Client: My target is a bacterial DUF4286 family protein, or possibly one domain of it. The site mixes charged and nonpolar side chains across helices, loops and strands. How can an 83-residue minibinder cover the greasy parts without leaving polar groups stripped of water and unpaired?

Target: MVSYEVRVEVREDLMPDFERYMTGKHLPEILATGCFQAIRFERREDGAYRSRYEAASRADLDRYLSDHTPRFRADFMAHFPEGCTVSREVWDELARFS

Starting binder: SKEFQKRIIDSILELFEELAELRKEEHHHHHHHHHHHHHLIKEILDAIKSLIEELMKSNSVSSDLMKNLYSWYEDEMEILRKR

In silico complex, binder last:
């Protein structure tokens, strides 16, 4: 399991539109690529956002990054040309307890 | 002007989409085909960098947009280097 983490700081006035876009279009379309088993969309108490994408393998994540990210980033930039700051990290899952 | 900046931004986005189409073609055919498009992807990325630099000469493009475009360019260059 590999987790791809995207953090977004969003200008306050854009937050309702951003949440609507992410849940209504962006994340469902990303899930439909088949590269991820699950996507979690989270908000921190201070208003920062995080999308966590769970891939079964690094190969699935690499396929997403190579084949799909450009069109999703282009669509995102068309909707939010300013007011959003994005950072990205890759995490290897070492253990899961439940 | 705003129209000029919009045209440059649109051109950059179109180049990123073309890059994605080239990478899909490589994955559809075979793992060993990834070197087939390496020079084309590099040429596209060089063109993207040049257009980003053109935007930097403009006084009215937001710093958020410039930061996001350059970060995206760097991410795509990193993918190219790993291949």
């Amino acid at each position: 399991m590999v987790s791809y983490e995207v953090r977004v700081e969003v200008r306050e006035d854009l937050m309702p539109d951003f949440e609507r876009y992410m849940t209504g279009k962006h994340l469902p379309e990303i899930l439909a690529t088949g590269c991820f088993q699950a996507i979690r969309f989270e908000r921190r108490e201070d208003g920062a956002y995080r999308s966590r994408y769970e891939a079964a393998s690094r190969a699935d994540l690499d396929r997403y990054l190579s084949d799909h990210t450009p069109r999703f980033r282009a669509d995102f930039m068309a909707h939010f040309p300013e007011g959003c700051t994005v950072s990205r990290e890759v995490w290897d899952e070492l253990a899961r307890f439940s | 002007s705003k129209e000029f900046q919009k045209r440059i931004i649109d051109s950059i986005l179109e180049l990123f989409e073309e890059l994605a189409e080239l990478r899909k073609e490589e994955h559809h055919h075979h793992h060993h085909h990834h070197h087939h498009h390496h020079h084309l992807i590099k040429e596209i990325l060089d063109a993207i960098k040049s257009l980003i630099e053109e935007l930097m000469k403009s006084n009215s493009v937001s710093s958020d947009l410039m930061k996001n475009l350059y970060s995206w360019y760097e991410d795509e260059m990193e993918i190219l280097r790993k291949r």

Consultant: The binder approaches with its first and third helices. Its Trp72 lies against target Pro70, Arg73, Ala74 and Met77, and its Asp75 forms a salt bridge with that arginine. All structures and binding changes here are computed predictions, not observations.

Client: The first round makes the replacement p.Phe16Met in the binder's first helix. How does it fare?

Consultant: It ranks lower, so the starting design remains the running best. Phe16 only grazes target Pro70, yet with methionine the binder has no reliable placement. So faint a contact does not explain the setback.

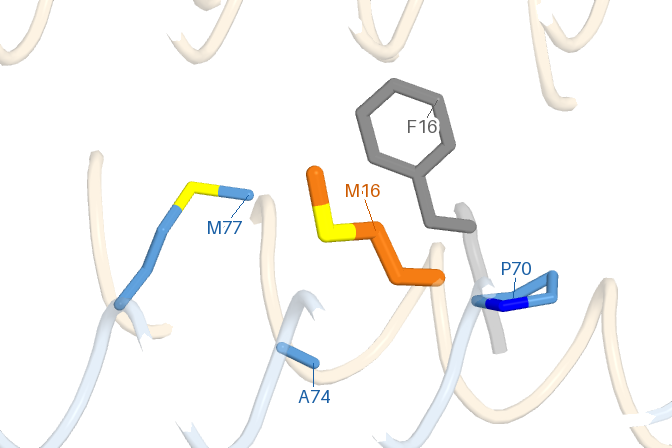
The p.Phe16Met replacement near target Pro70, Ala74 and Met77, with the old side chain gray, the new one orange and target residues blue. The close-ups each come from a single predicted structure, whose polar contacts are dashed; only those that persist from model to model count as bonds in the text.

Client: What about p.Phe16Met + p.Arg23Gln + p.Trp72Phe?

Consultant: That comes out far ahead in the prediction and becomes the running best. Met16 now rests on target Arg73, Ala74 and Met77, while the smaller Phe72 keeps target Pro70 and Arg73. Gln23 touches target Ser66, as arginine did. Perhaps shrinking the ring makes room for methionine, but no single replacement can take the credit.

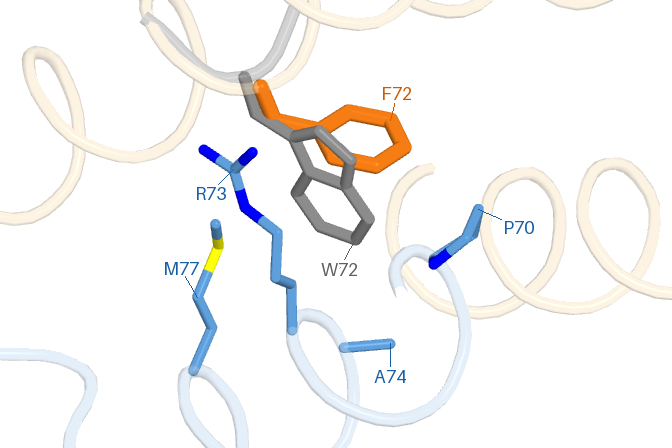
The p.Trp72Phe replacement beside target Pro70, Arg73, Ala74 and Met77.

Client: And p.Lys24Gln, in the first helix?

Consultant: It ranks about level and is not kept. Both side chains lie against target Asp67, suggesting that this contact needs no positive charge.

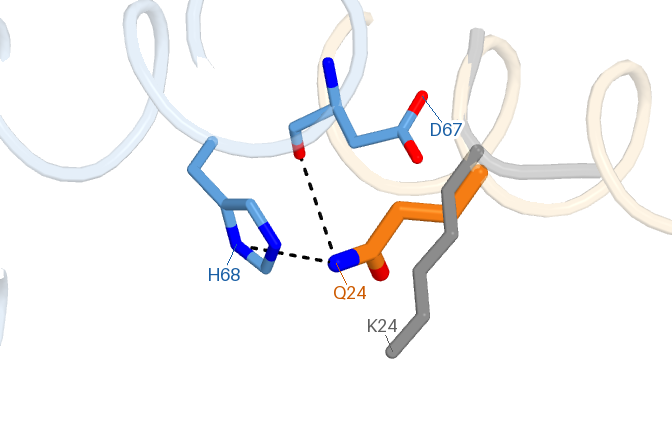
The p.Lys24Gln replacement near target Asp67 and His68.

Client: How does p.Lys24Arg + p.Asp64Glu + p.Leu69Gln do?

Consultant: It is far inferior by the score, with no dependable docking, and is dropped. Binder Lys24 loses its defined place against target Asp67. In the third helix, Asp64 had hydrogen-bonded to target Thr85 and the Gly83 backbone, and Leu69 had covered target Met77. A longer acid could overshoot, and an amide may suit methionine poorly.

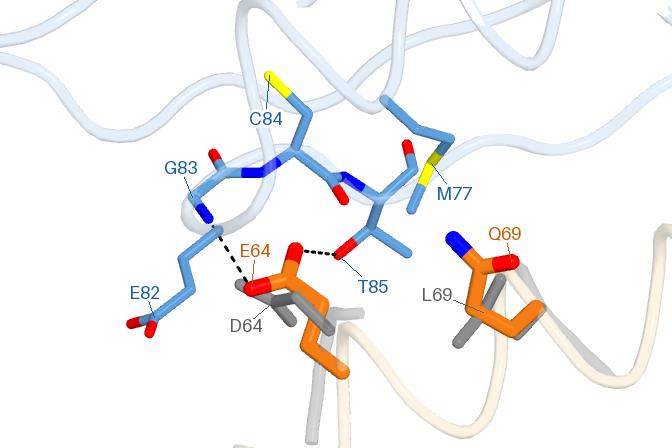
The replacements p.Asp64Glu + p.Leu69Gln near target Met77, Gly83 and Thr85.

Client: What happens with p.Glu76Gln, in the third helix?

Consultant: The model makes it more likely to bind, and it becomes the running best. Glutamate merely brushes target Leu65 and Pro70, whereas glutamine hydrogen-bonds to that leucine's backbone. An amide can donate to a carbonyl, which a charged carboxylate cannot, and that plausibly explains the gain. Binder Gln23 also picks up a bond to the target's Ser66 backbone.

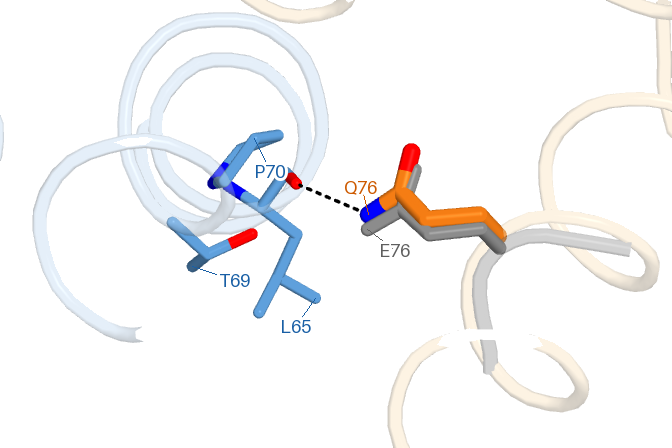
The p.Glu76Gln replacement beside target Leu65, Thr69 and Pro70.

Client: Take p.His27Arg, in the first helix.

Consultant: The ranking hardly moves, so histidine stays. Both residues touch target Arg63 and Asp67, and a hydrogen bond to the aspartate becomes a salt bridge. Competition from water and repulsion from the target's arginine may cancel any benefit.

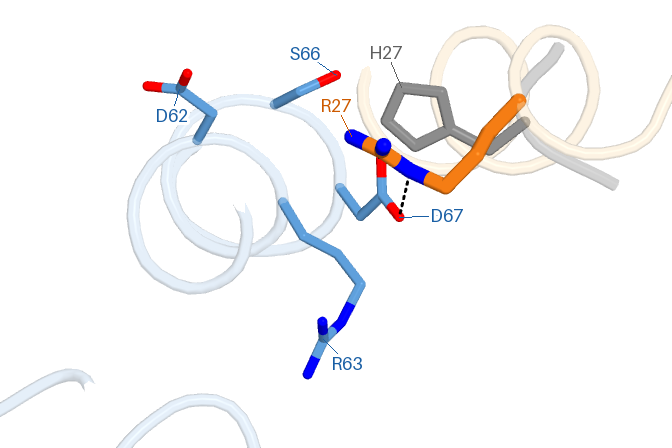
The p.His27Arg replacement near target Arg63 and Asp67.

Client: And p.Leu65Ser, in the binder's third helix?

Consultant: It falls far behind in the prediction, so leucine stays. Leucine covers target Met77 and Pro81, while serine offers a hydrogen bond to the proline's backbone. Binder Asn68 also leaves target Met77, and binder Glu17 leaves target Arg71. In this design, the bond apparently cannot repay the lost packing.

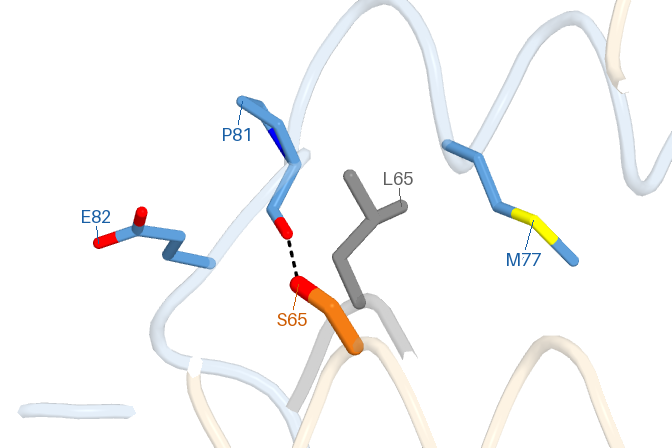
The p.Leu65Ser replacement beside target Met77, Pro81 and Glu82.

Client: What of p.Asp64Lys + p.Asp75Leu + p.Gln76Gly?

Consultant: This ranks much lower, lacks a trustworthy binding position and is discarded. It removes the side chains that bond to the target's Gly83 and Leu65 backbones, along with Asp75's salt bridge to target Arg73. Glycine may also loosen the helix. The individual costs cannot be separated.

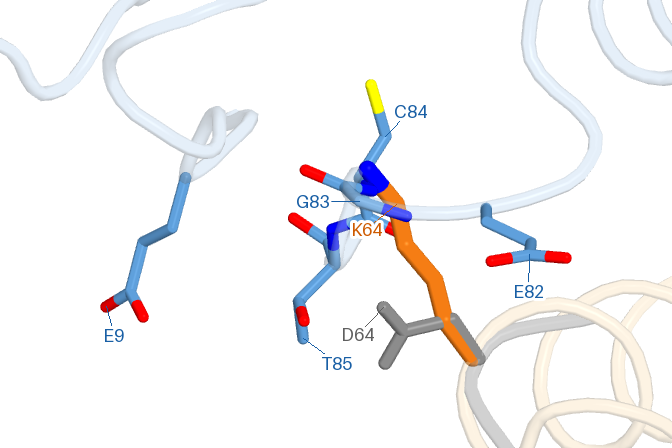
The p.Asp64Lys replacement near target Glu82, Gly83 and Thr85, with the variant laid onto the earlier design's pose.

Client: How about p.Met16Ile + p.Ala20Trp?

Consultant: By the model, that is far less likely to bind, and the running best stands. Met16 had nestled against target Arg73 and Ala74, and Ala20 against target Pro70; the variant finds no convincing fit. Branched isoleucine, bulky tryptophan or both may crowd the target helix.

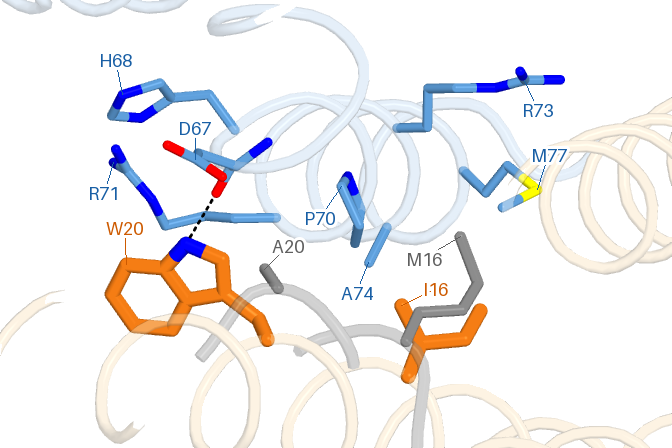
The replacements p.Met16Ile + p.Ala20Trp near target Pro70, Arg73 and Ala74.

Client: And p.Ser62Asn, in a binder loop?

Consultant: It is essentially tied by the score and is not adopted. Either small polar residue touches target Glu82, so little changes chemically.

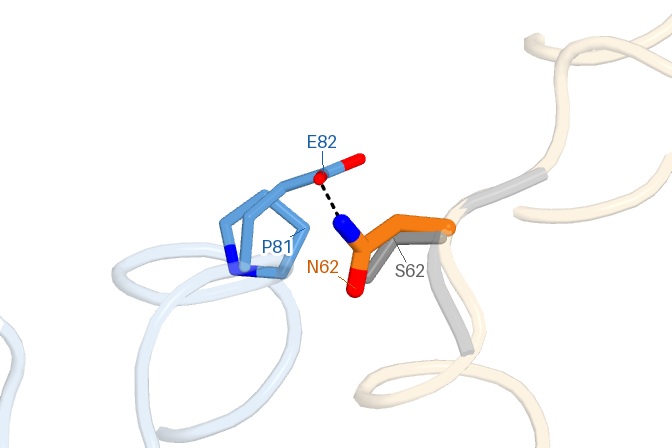
The p.Ser62Asn replacement beside target Pro81 and Glu82.

Client: Where does p.Leu13Val + p.Asp64Glu + p.Leu69Arg land?

Consultant: Far behind in the prediction, with its placement uncertain, so nothing carries forward. Leu13 had reached target Ala74 and Ala78, and valine may fall short. Arginine puts charge where Leu69 met target Met77, and glutamate lengthens the side chain bonded to the target's Gly83 backbone. Any of these could be responsible.

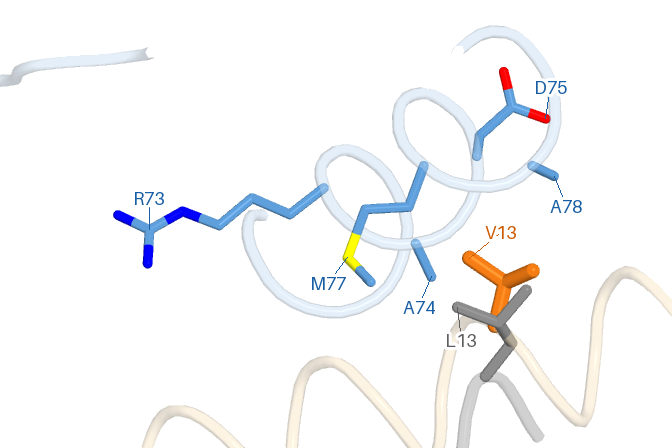
The p.Leu13Val replacement near target Ala74, Met77 and Ala78.

Client: What about p.Met16Phe + p.Ala20Gly + p.Lys24Glu?

Consultant: It ranks far lower, without a credible docked arrangement, and is set aside. A rigid ring replaces the flexible chain against target Arg73 and Ala74, the methyl on target Pro70 disappears, and an acid arrives beside target Asp67. Poor fit and charge repulsion are both plausible.

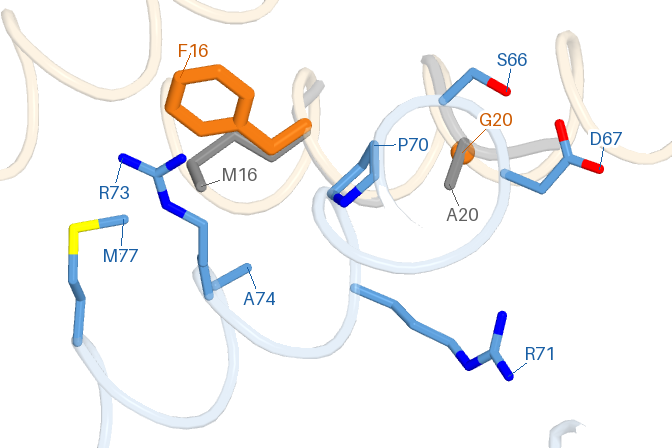
The replacements p.Met16Phe + p.Ala20Gly near target Pro70, Arg73 and Ala74.

Client: And p.Met16Leu alone?

Consultant: The score makes it greatly inferior, so methionine stays. Met16 fits against target Arg73 and Ala74, but with leucine the model cannot place the binder reliably. Both are nonpolar and similar in size, so an unbranched, flexible shape probably matters in these surroundings.

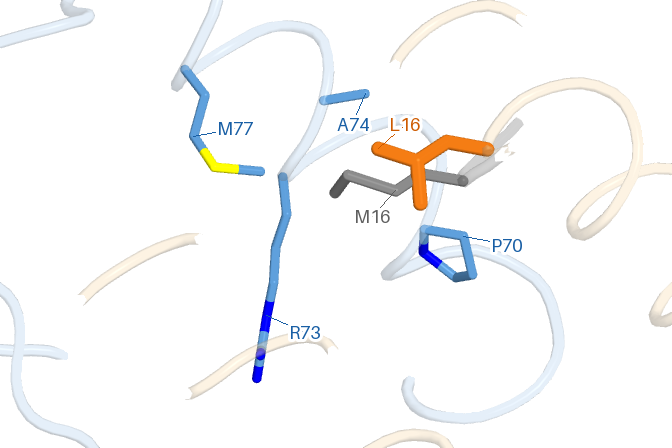
The p.Met16Leu replacement beside target Pro70, Arg73, Ala74 and Met77.

Client: How does p.Gln23Asp + p.Asp75Gln fare?

Consultant: It is much less likely to bind, by the model, and is not kept; no clear pose emerges. Aspartate cannot donate a hydrogen bond as Gln23 may to the target's Ser66 backbone, and it brings negative charge near target Asp67. Neutral Gln75 also forfeits the salt bridge to target Arg73. Either could hurt.

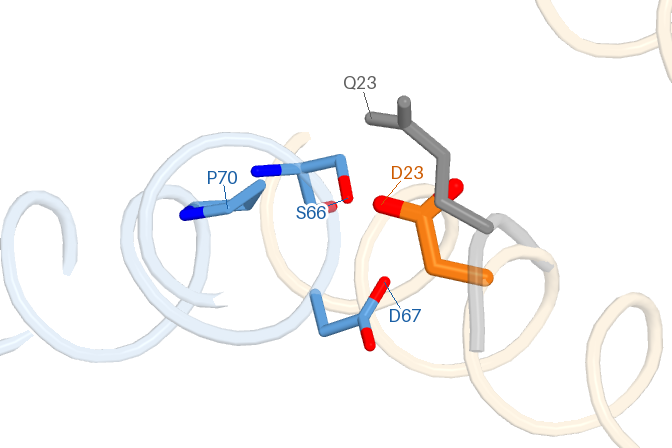
The p.Gln23Asp replacement near target Ser66, Asp67 and Pro70.

Client: Consider p.Ile9Phe + p.Ala20Ser, both in the first helix.

Consultant: The pair ranks higher and becomes the running best. Ile9 had no consistent target contact, whereas Phe9 reaches target Met77 and Ala78. Ser20 keeps alanine's contact with target Pro70, touches target Arg71 and hydrogen-bonds to the target backbone at Asp67 and Arg71. Binder Met16 and Leu19 gain target Met77 and Pro70 respectively, while binder Leu65 leaves that methionine. This round cannot apportion the credit.

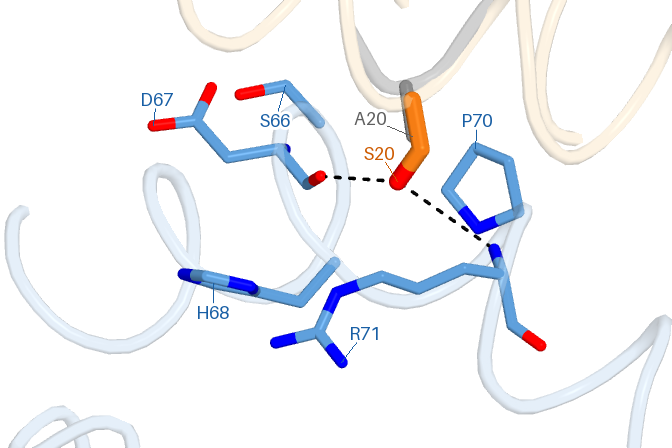
The p.Ala20Ser replacement beside target Asp67, Pro70 and Arg71.

Client: And p.Ser62Ala?

Consultant: The prediction puts it about even, so serine stays. Serine skims target Pro81 and Glu82; alanine rests on the glutamate, as binder Asp64 now does too. This loop position seems peripheral.

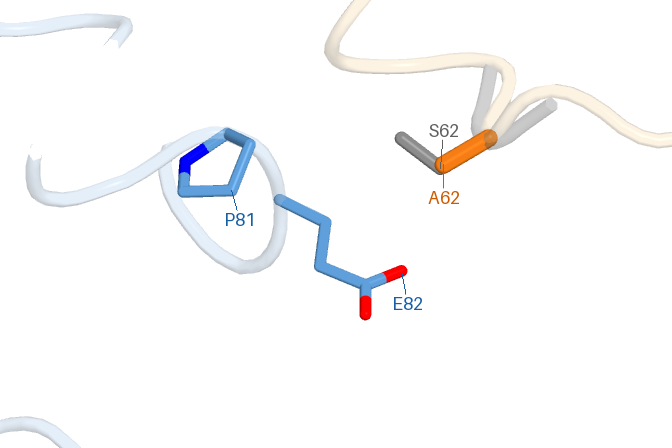
The p.Ser62Ala replacement near target Pro81 and Glu82.

Client: What comes of p.Phe9Met + p.Leu65Phe + p.Phe72Met?

Consultant: It comes out far behind in the prediction and is dropped. Met9 loses the ring's hold on target Met77 and Ala78, although Phe65 adds that methionine to its contact with target Pro81. Met72 still touches target Pro70 and Arg73, but the hydrogen bonds from binder Ser71 to target Arg73 and binder Gln76 to target Thr69 vanish. The original rings may seat the helices better, though neither is tested alone.

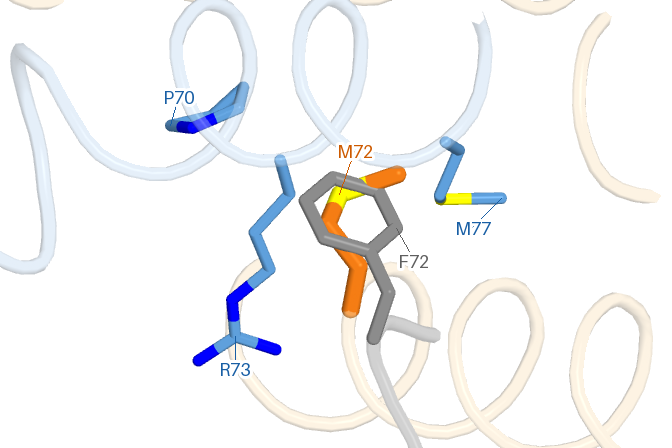
The p.Phe72Met replacement beside target Pro70, Arg73 and Met77.

Client: What does p.Leu65Ser do on the present running best?

Consultant: This time it ranks about the same, and leucine is retained. Serine again bonds to the target's Pro81 backbone, but the leucine it replaces now touches only that proline. Binder Leu13 gains target Met77 as binder Asn68 loses it. With Phe9 covering that methionine, the leucine has probably become dispensable.

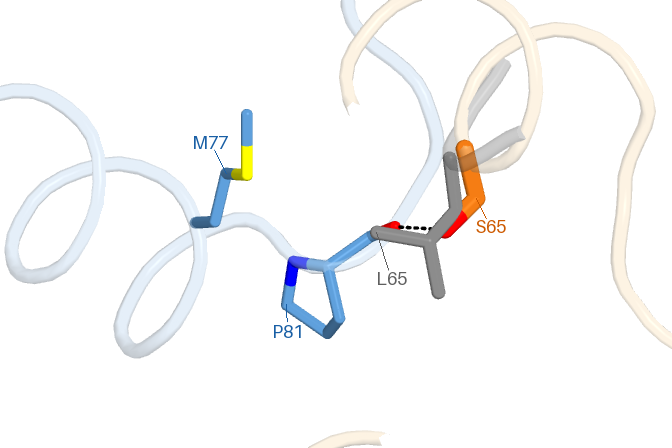
The p.Leu65Ser replacement near target Met77 and Pro81.

Client: And p.Ser20Gly?

Consultant: By the model it is about as likely to bind, and serine stays. Glycine only grazes target Ser66, Asp67 and Pro70, giving up serine's bonds to the target backbone. Binder Met16 and Leu19 also lose target Met77 and Pro70. Those contacts apparently add little, hinting that Phe9 supplied most of the earlier pair's gain.

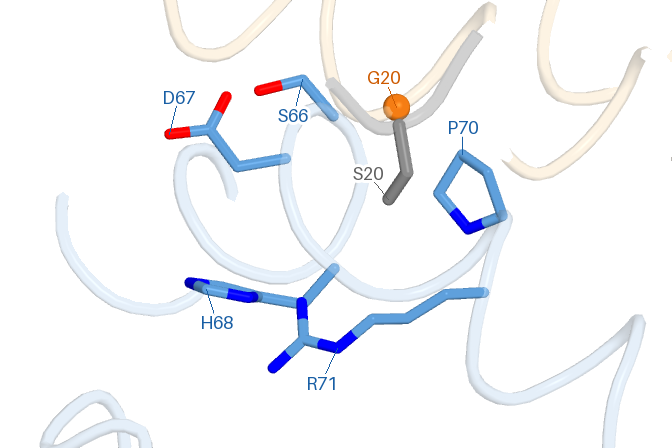
The p.Ser20Gly replacement beside target Asp67, Pro70 and Arg71.

Client: Which design is best overall?

Consultant: The one carrying p.Ile9Phe + p.Phe16Met + p.Ala20Ser + p.Arg23Gln + p.Trp72Phe + p.Glu76Gln. It ranks far higher than the start, and its interface is predicted with confidence.

Final binder: SKEFQKRIFDSILELMEELSELQKEEHHHHHHHHHHHHHLIKEILDAIKSLIEELMKSNSVSSDLMKNLYSFYEDQMEILRKR

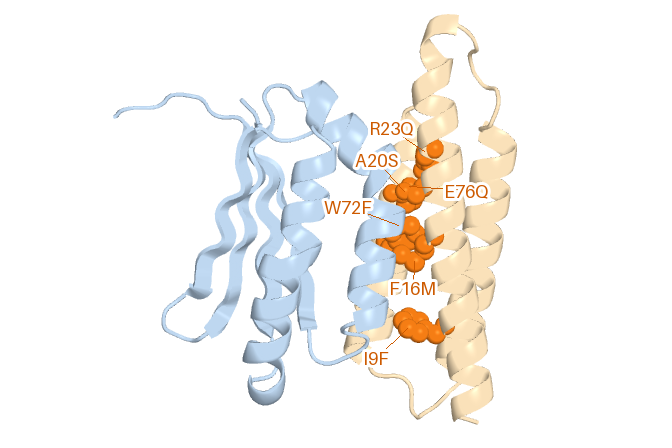
The whole final complex, with the target pale blue, the binder pale orange and side chains that differ from the start as orange spheres.

Client: So what does this target want from a binder?

Consultant: The predictions favor well-fitted nonpolar cover over target Pro70, Ala74, Met77 and Ala78. On the binder, that means an aromatic ring at 9, leucines at 13 and 69, and flexible methionine at 16 accompanied by phenylalanine at 72. Position 20 appears to suit a small residue.

Around that patch, they favor a neutral donor, binder Gln76, facing the target's Leu65 backbone. The best design also keeps binder Gln23 on target Ser66, Asp64 at the target's Gly83 backbone and Asp75 paired with target Arg73, though these, like the leucines, were changed only in combinations. Binder positions 24, 27 and 62 tolerate the single replacements tried.

The predictions argue against branching at binder position 16 and against shrinking binder Leu65 unless something like Phe9 covers target Met77. Less certainly, they discourage bulk at 20, polar residues at 69 and new acids near target Asp67.